Substitutions in a nanobody against a YgiT-type zinc finger protein

The target was a YgiT-type zinc finger domain-containing protein from Cyanophyceae, or possibly one domain of it.

Target sequence: MKNQKCPTCQGELETKQIEKMLKGGNNTAVIHVEAEVCSKCGEKLYKPDVVSQFTQIRAKLRNQQTEDFQVIGQSFRISV

Starting nanobody (VHH): QVQLQESGGGLVQPGGSLRLSCSASGSTSSIVVLGWYRQALGKQRELVANIRSSGFRYYIDSVKGRFTISRDNAKNMVYLQMNSLKPEDTAVYFCNAVARVGPGSSEYESYWGQGTQVTVSS

Predicted starting complex, target first:
Amino acid sequence: MKNQKCPTCQGELETKQIEKMLKGGNNTAVIHVEAEVCSKCGEKLYKPDVVSQFTQIRAKLRNQQTEDFQVIGQSFRISV
Amino acid sequence: QVQLQESGGGLVQPGGSLRLSCSASGSTSSIVVLGWYRQALGKQRELVANIRSSGFRYYIDSVKGRFTISRDNAKNMVYLQMNSLKPEDTAVYFCNAVARVGPGSSEYESYWGQGTQVTVSS
């Protein structure tokens, strides 16, 4: 049972699904994960297994092991 | 990863005292907040007190003047001295640690102990 206060401002936390961008090498992935989010300051609090998942995904991105990922768009470098 | 172990709970008379201890092990250098929560039967868990790595301490109003949180950084310990105990302090007390995911990150991990029962009854 967890009813935690914000580590920064002591504000109330709300459990939400959030969109997280993860980068590795030249790849970016988007994942939706559960987090507790402070309604006052926006800081995010995760369970340790969620953070472990981020680490694993970043490693797959760095190693170009993305065959199981769904392509959702393109990114461009602009030469100026 | 952080592991937390509480001790010091028990049965005590009203007006008595107990000292709760929590040992933190593992990746303790990333901890930014250590604290105590409690959950009475049939109620939501509530914050009791916490202490930041800066030394700043916070207490809920119902325990101010009676409870004191402290830490020993060399031993990775956090303590809750509970004086003038009342029947309404009866609860399971949980140690909590909040660790920063990485240097400068605005993202945190939360860790909990198993809890220790405190019972205040005549």

The target site comprised loop residues between Lys2 and Gln10, strand residues Lys20 and Glu43 to Tyr46, the connecting Lys47, and helical Pro48, Val51 and Ser52. Numbering runs sequentially along each chain and follows no antibody scheme. All structures were predicted, and every outcome was computed from them rather than measured. Each round was compared with the parent, the best design up to that point.

Round 1 tried R57K in CDR2, and the modelled interaction was essentially unchanged. Neither version had a reliable placement on the target, so there were no contacts to interpret.

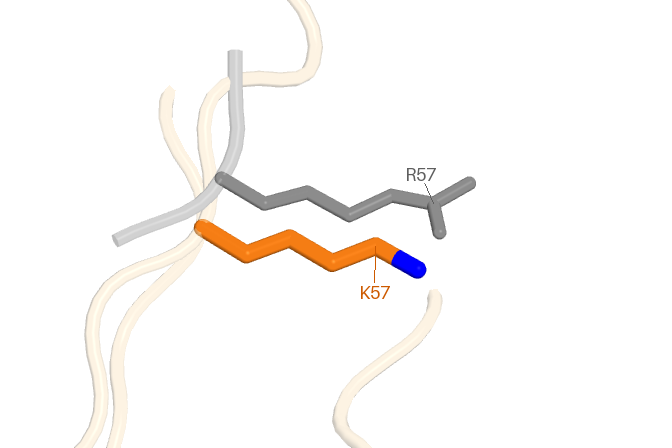
R57K, with no target residue near enough to draw; close-ups show the old side chain gray, the new one orange and target residues blue. Only one of the repeated predictions is pictured each time, with dashes for its possible hydrogen bonds; the text follows the consensus of the predictions, so the two can differ.

In round 2, S110Q in CDR3 made no appreciable difference to the prediction. The longer polar side chain left the pose uncertain, and the starting design remained the parent.

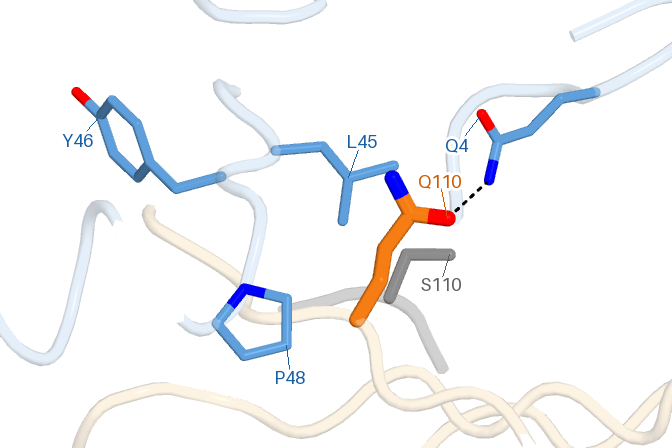
S110Q with target Gln4, Leu45, Tyr46 and Pro48.

Round 3 introduced R52K+Y108W, in CDR2 and CDR3, and the modelled interaction got stronger. A credible pose emerged, with Trp108 lying against target Pro7 and Leu45, hydrogen-bonding to Glu43, and pairing its backbone with those of Lys44 and Tyr46. Binder Lys52 only grazed target Pro7 and Thr8. The broad indole plausibly bridged loop and strand, but neither substitution was tested alone. Both were carried forward.

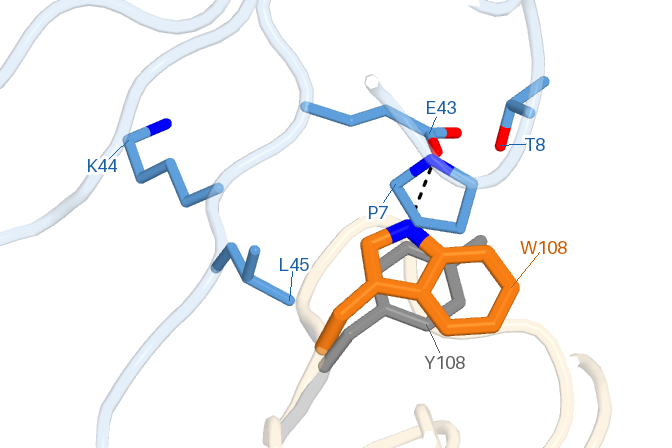
Y108W with target Pro7, Thr8, Glu43, Lys44 and Leu45.

With E109S in CDR3, round 4 weakened the modelled interaction. Glu109 had rested against target Pro48 and Val51, whereas the serine variant could not be placed reliably. Glutamate's methylene groups can cover nonpolar surface that serine was probably too short to reach.

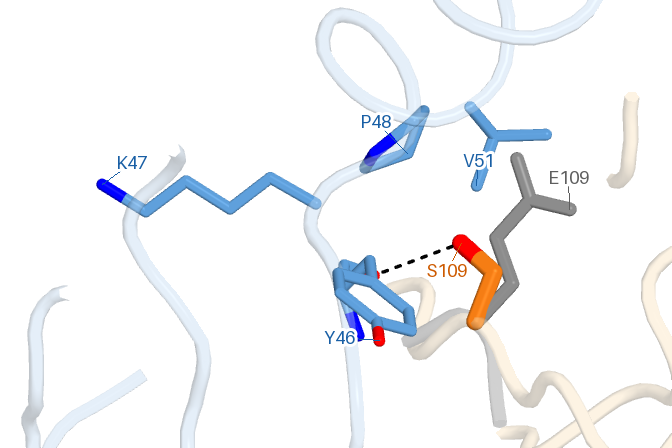
E109S with target Tyr46, Lys47, Pro48 and Val51.

Round 5 tested S110D, and the modelled interaction became much weaker. Ser110 had hydrogen-bonded to target Gln4, touched Leu45 and paired backbones with Tyr46. Aspartate left no dependable pose, perhaps because burying a charge beside leucine is costly.

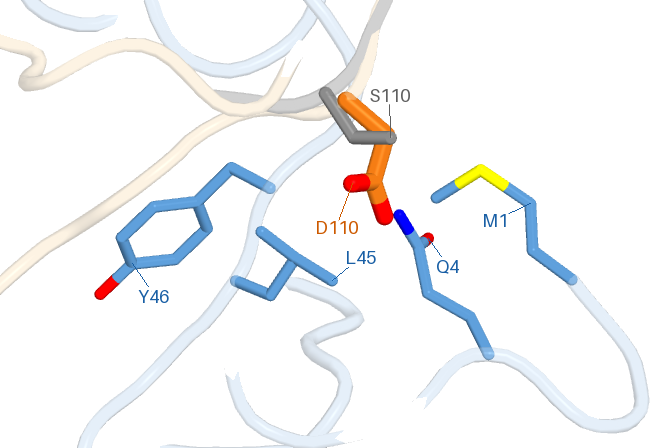
S110D, overlaid on the parent's pose, with target Met1, Gln4, Leu45 and Tyr46.

V33F in CDR1, in round 6, left the modelled interaction about level. Both side chains contacted target Pro7. Binder Tyr37 gained a hydrogen bond to the target's Lys5 backbone, and binder Trp112 met target Gln4, but without net benefit, so valine stayed.

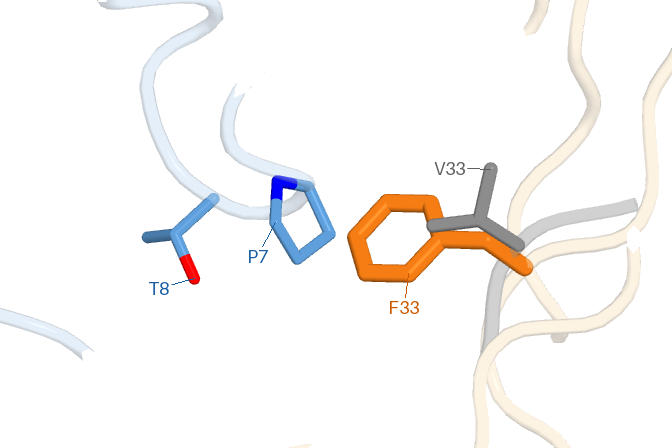
V33F with target Pro7 and Thr8.

Round 7 brought S110V and a much stronger modelled interaction. Valine traded serine's hydrogen bond to target Gln4 for packing against it, while keeping the Leu45 contact and the backbone pairing with Tyr46. In the binder framework, Tyr37 now hydrogen-bonded to target Gln4 and the Lys5 backbone, and Leu47 met target Lys5, although binder Ser106 lost touch with target Glu43. Nonpolar, beta-branched valine favors extended backbones and probably suited both the pairing and the neighboring leucine. It joined the parent.

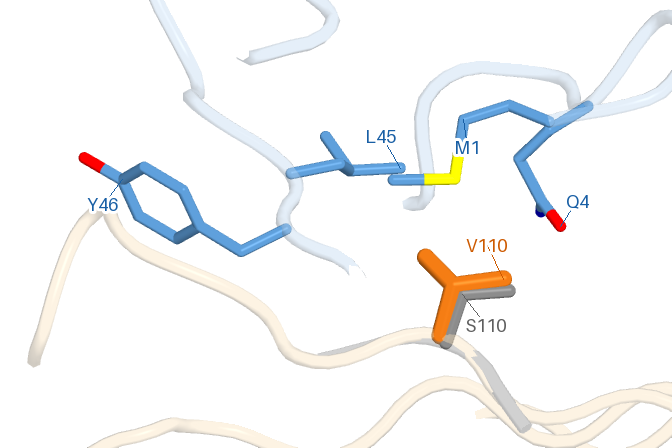
S110V with target Met1, Gln4, Leu45 and Tyr46.

In round 8, V101L in CDR3 strengthened the modelled interaction. Valine had scarcely reached target Val51, whereas leucine settled against both Val51 and Tyr46, suggesting that its extra length filled a hydrophobic gap. Binder Tyr58 also gained contact with target Gln10, while Trp108 lost packing against target Glu43. Leucine was kept.

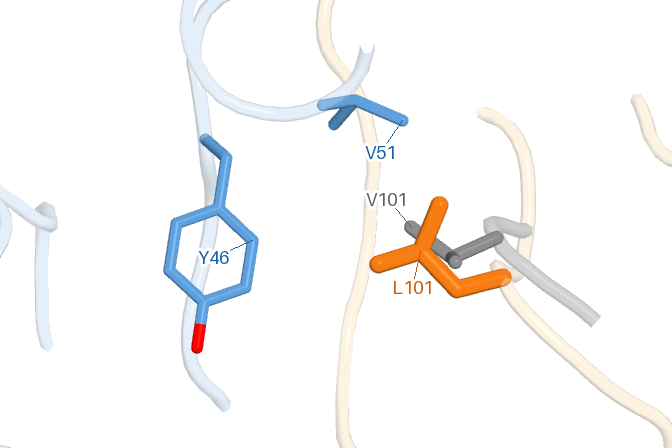
V101L with target Tyr46 and Val51.

Round 9 tried Y111W in CDR3, and the modelled interaction held steady. Either ring lay against target Pro48, so tyrosine apparently offered enough surface and was retained.

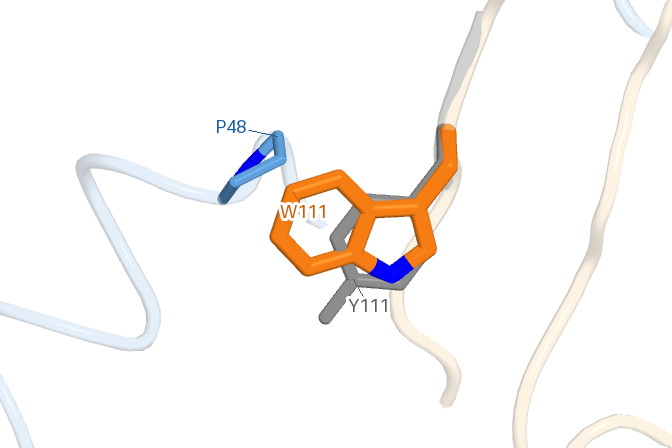
Y111W with target Pro48.

After S106R in CDR3, in round 10, the modelled interaction was much as before. Arginine kept serine's backbone pairing with target Lys44, and added packing and a salt bridge with Glu43 and a hydrogen bond to the Cys41 backbone. The cost of desolvating and ordering a flexible side chain may have offset these gains. The parent kept serine.

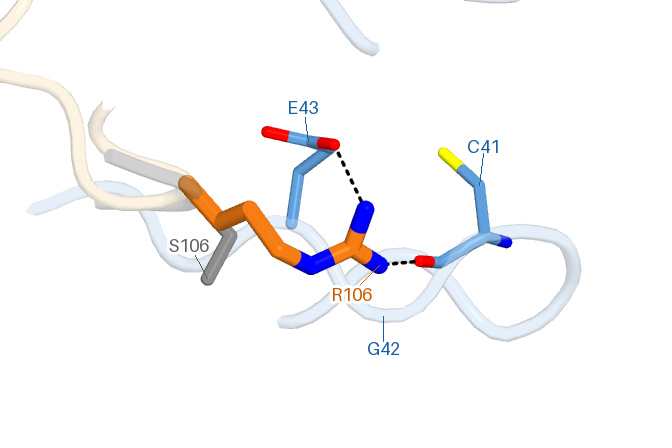
S106R with target Cys41, Gly42 and Glu43.

Round 11 combined S106T+E109D, making the modelled interaction far weaker. Thr106 preserved the backbone bond to target Lys44 and added contact with Glu43. Asp109 still touched target Val51 but no longer Pro48, and binder Tyr58 parted from target Gln10. Shortening residue 109 was a plausible cause given round 4, though the pair did not isolate it.

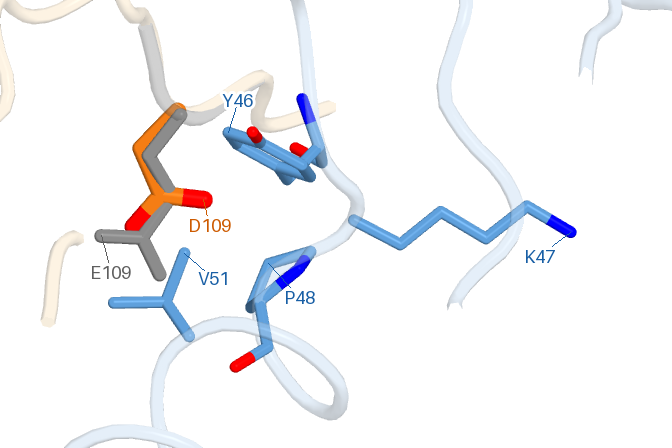
E109D with target Tyr46, Lys47, Pro48 and Val51.

In round 12, S106M+V110S greatly weakened the modelled interaction. Met106 kept the backbone bond to target Lys44 and leaned on Glu43. Ser110 hydrogen-bonded to target Gln4 and touched Met1 but lacked valine's Leu45 contact. Binder Tyr37 lost its bond to target Gln4, and binder Arg45 and Trp112 came away from target Lys2. Round 7 pointed to the loss of valine, although methionine may have contributed.

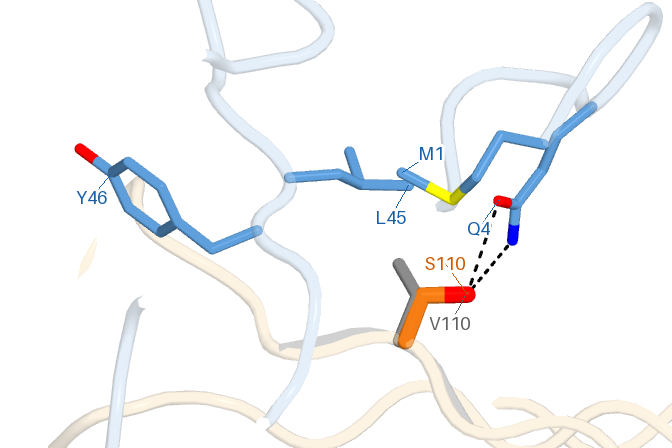
V110S with target Met1, Gln4, Leu45 and Tyr46.

Round 13 tested V110Q, and the modelled interaction got much weaker. Glutamine retained the target Leu45 and Tyr46 contacts and hydrogen-bonded to Gln4. However, binder Tyr37 lost its bond to the target's Lys5 backbone, and binder Arg45 lost contacts with target Lys2 and Asn3. A longer polar residue may have disturbed how the framework met that loop.

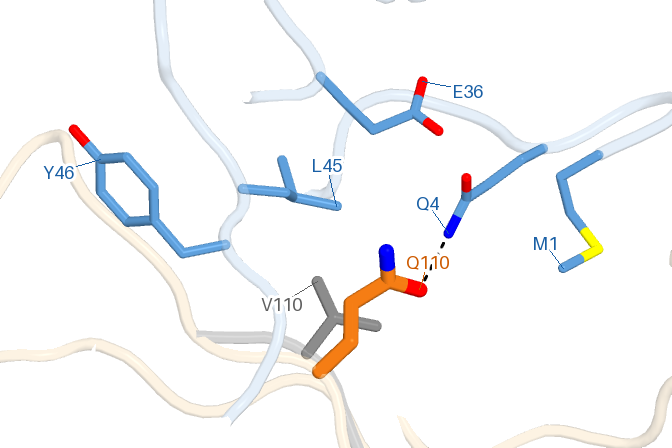
V110Q with target Met1, Gln4, Glu36, Leu45 and Tyr46.

Y58H in CDR2, in round 14, had little effect on the modelled interaction. Histidine rested against target Gln10 as tyrosine had, suggesting that either ring sufficed. Tyrosine stayed.

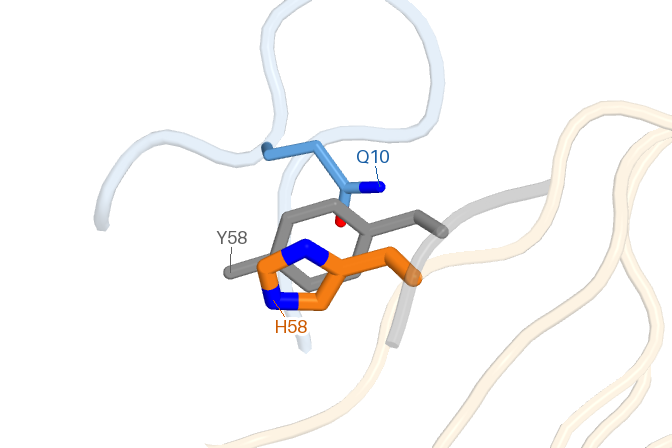
Y58H with target Gln10.

Round 15 paired V33E+L101N, and the modelled interaction weakened sharply. Val33 had covered target Pro7, and Leu101 target Tyr46 and Val51, but the variant had no trustworthy pose. Both substitutions put polar groups where nonpolar packing had been, so either or both could have been responsible.

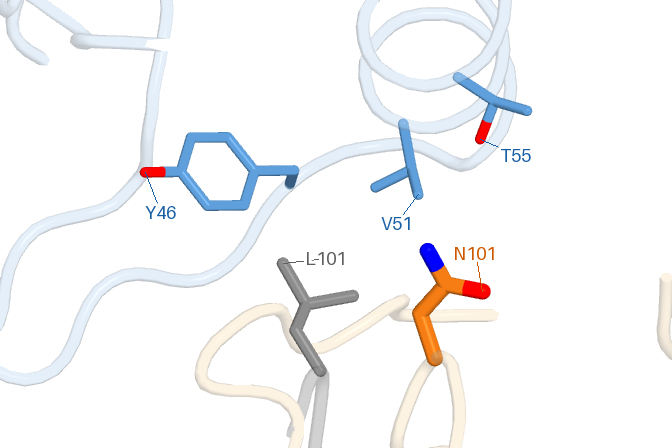
L101N with target Tyr46, Val51 and Thr55.

With Y58F+E109D, round 16 gave a far weaker modelled interaction. Phe58 only brushed target Gln10, to which binder Asn50 lost its hydrogen bond. Asp109 again kept target Val51 but missed Pro48, while binder Trp108 gained packing against target Glu43. Aspartate had now featured in two large losses, which cast suspicion on it without clearing its partners.

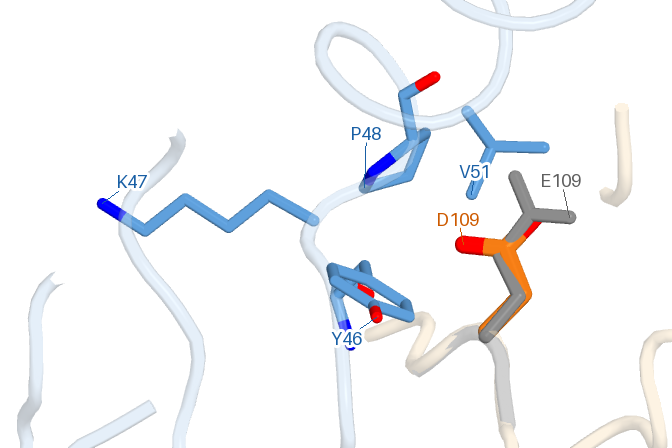
E109D with target Tyr46, Lys47, Pro48 and Val51.

Round 17 tried V98A in CDR3, leaving the modelled interaction about the same. Alanine still reached target Pro7, and binder Ser106 gained contact with target Glu43. Valine's extra bulk seemed dispensable, but the parent was not replaced.

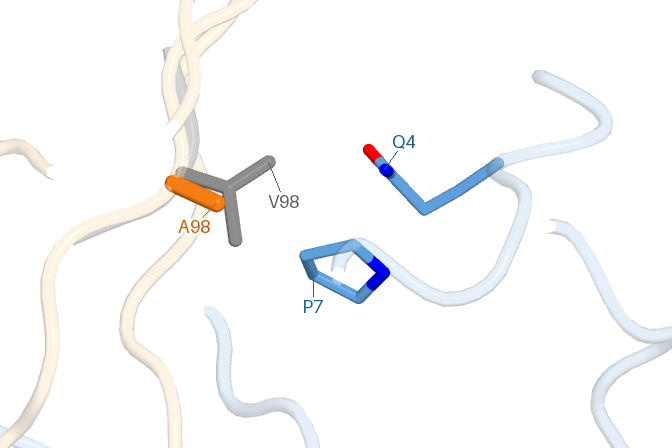
V98A with target Gln4 and Pro7.

The best design overall came from round 8 and carried R52K+V101L+Y108W+S110V. It had a confidently predicted interface and a much stronger modelled interaction than the starting nanobody.

Final sequence: QVQLQESGGGLVQPGGSLRLSCSASGSTSSIVVLGWYRQALGKQRELVANIKSSGFRYYIDSVKGRFTISRDNAKNMVYLQMNSLKPEDTAVYFCNAVARLGPGSSEWEVYWGQGTQVTVSS

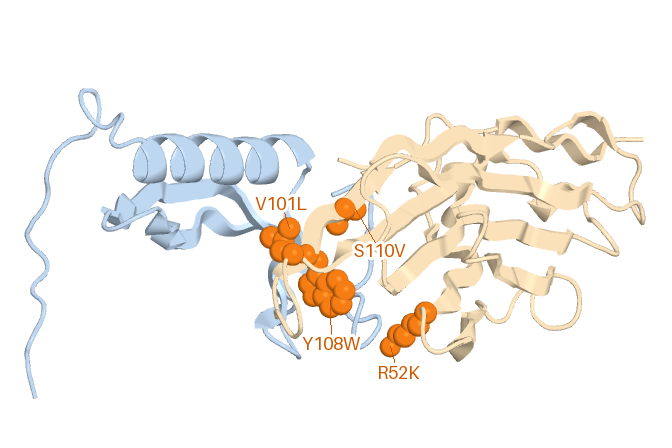
The whole final complex, with the target pale blue, the binder pale orange and side chains that differ from the start as orange spheres.

The predictions favored a CDR3 that paired its backbone with target Lys44 and Tyr46 through binder positions 106, 108 and 110, while its side chains covered the nearby nonpolar surface. The clearest preferences were compact, hydrophobic valine at 110, against target Gln4 and Leu45, and leucine at 101, against target Tyr46 and Val51. Position 109 appeared to need glutamate's reach to span target Pro48 and Val51. Tryptophan at 108 covered target Pro7 and Leu45, though its benefit was seen only together with Lys52. Framework Tyr37, Arg45, Leu47 and Trp112 held the target's N-terminal loop.

The predictions disfavored polar or charged residues at binder position 110, shorter ones at 109, and polar replacements at 33 and 101 together. Larger rings at 33 or 111, histidine at 58, alanine at 98 and an added salt bridge from 106 were tolerated but offered no predicted gain.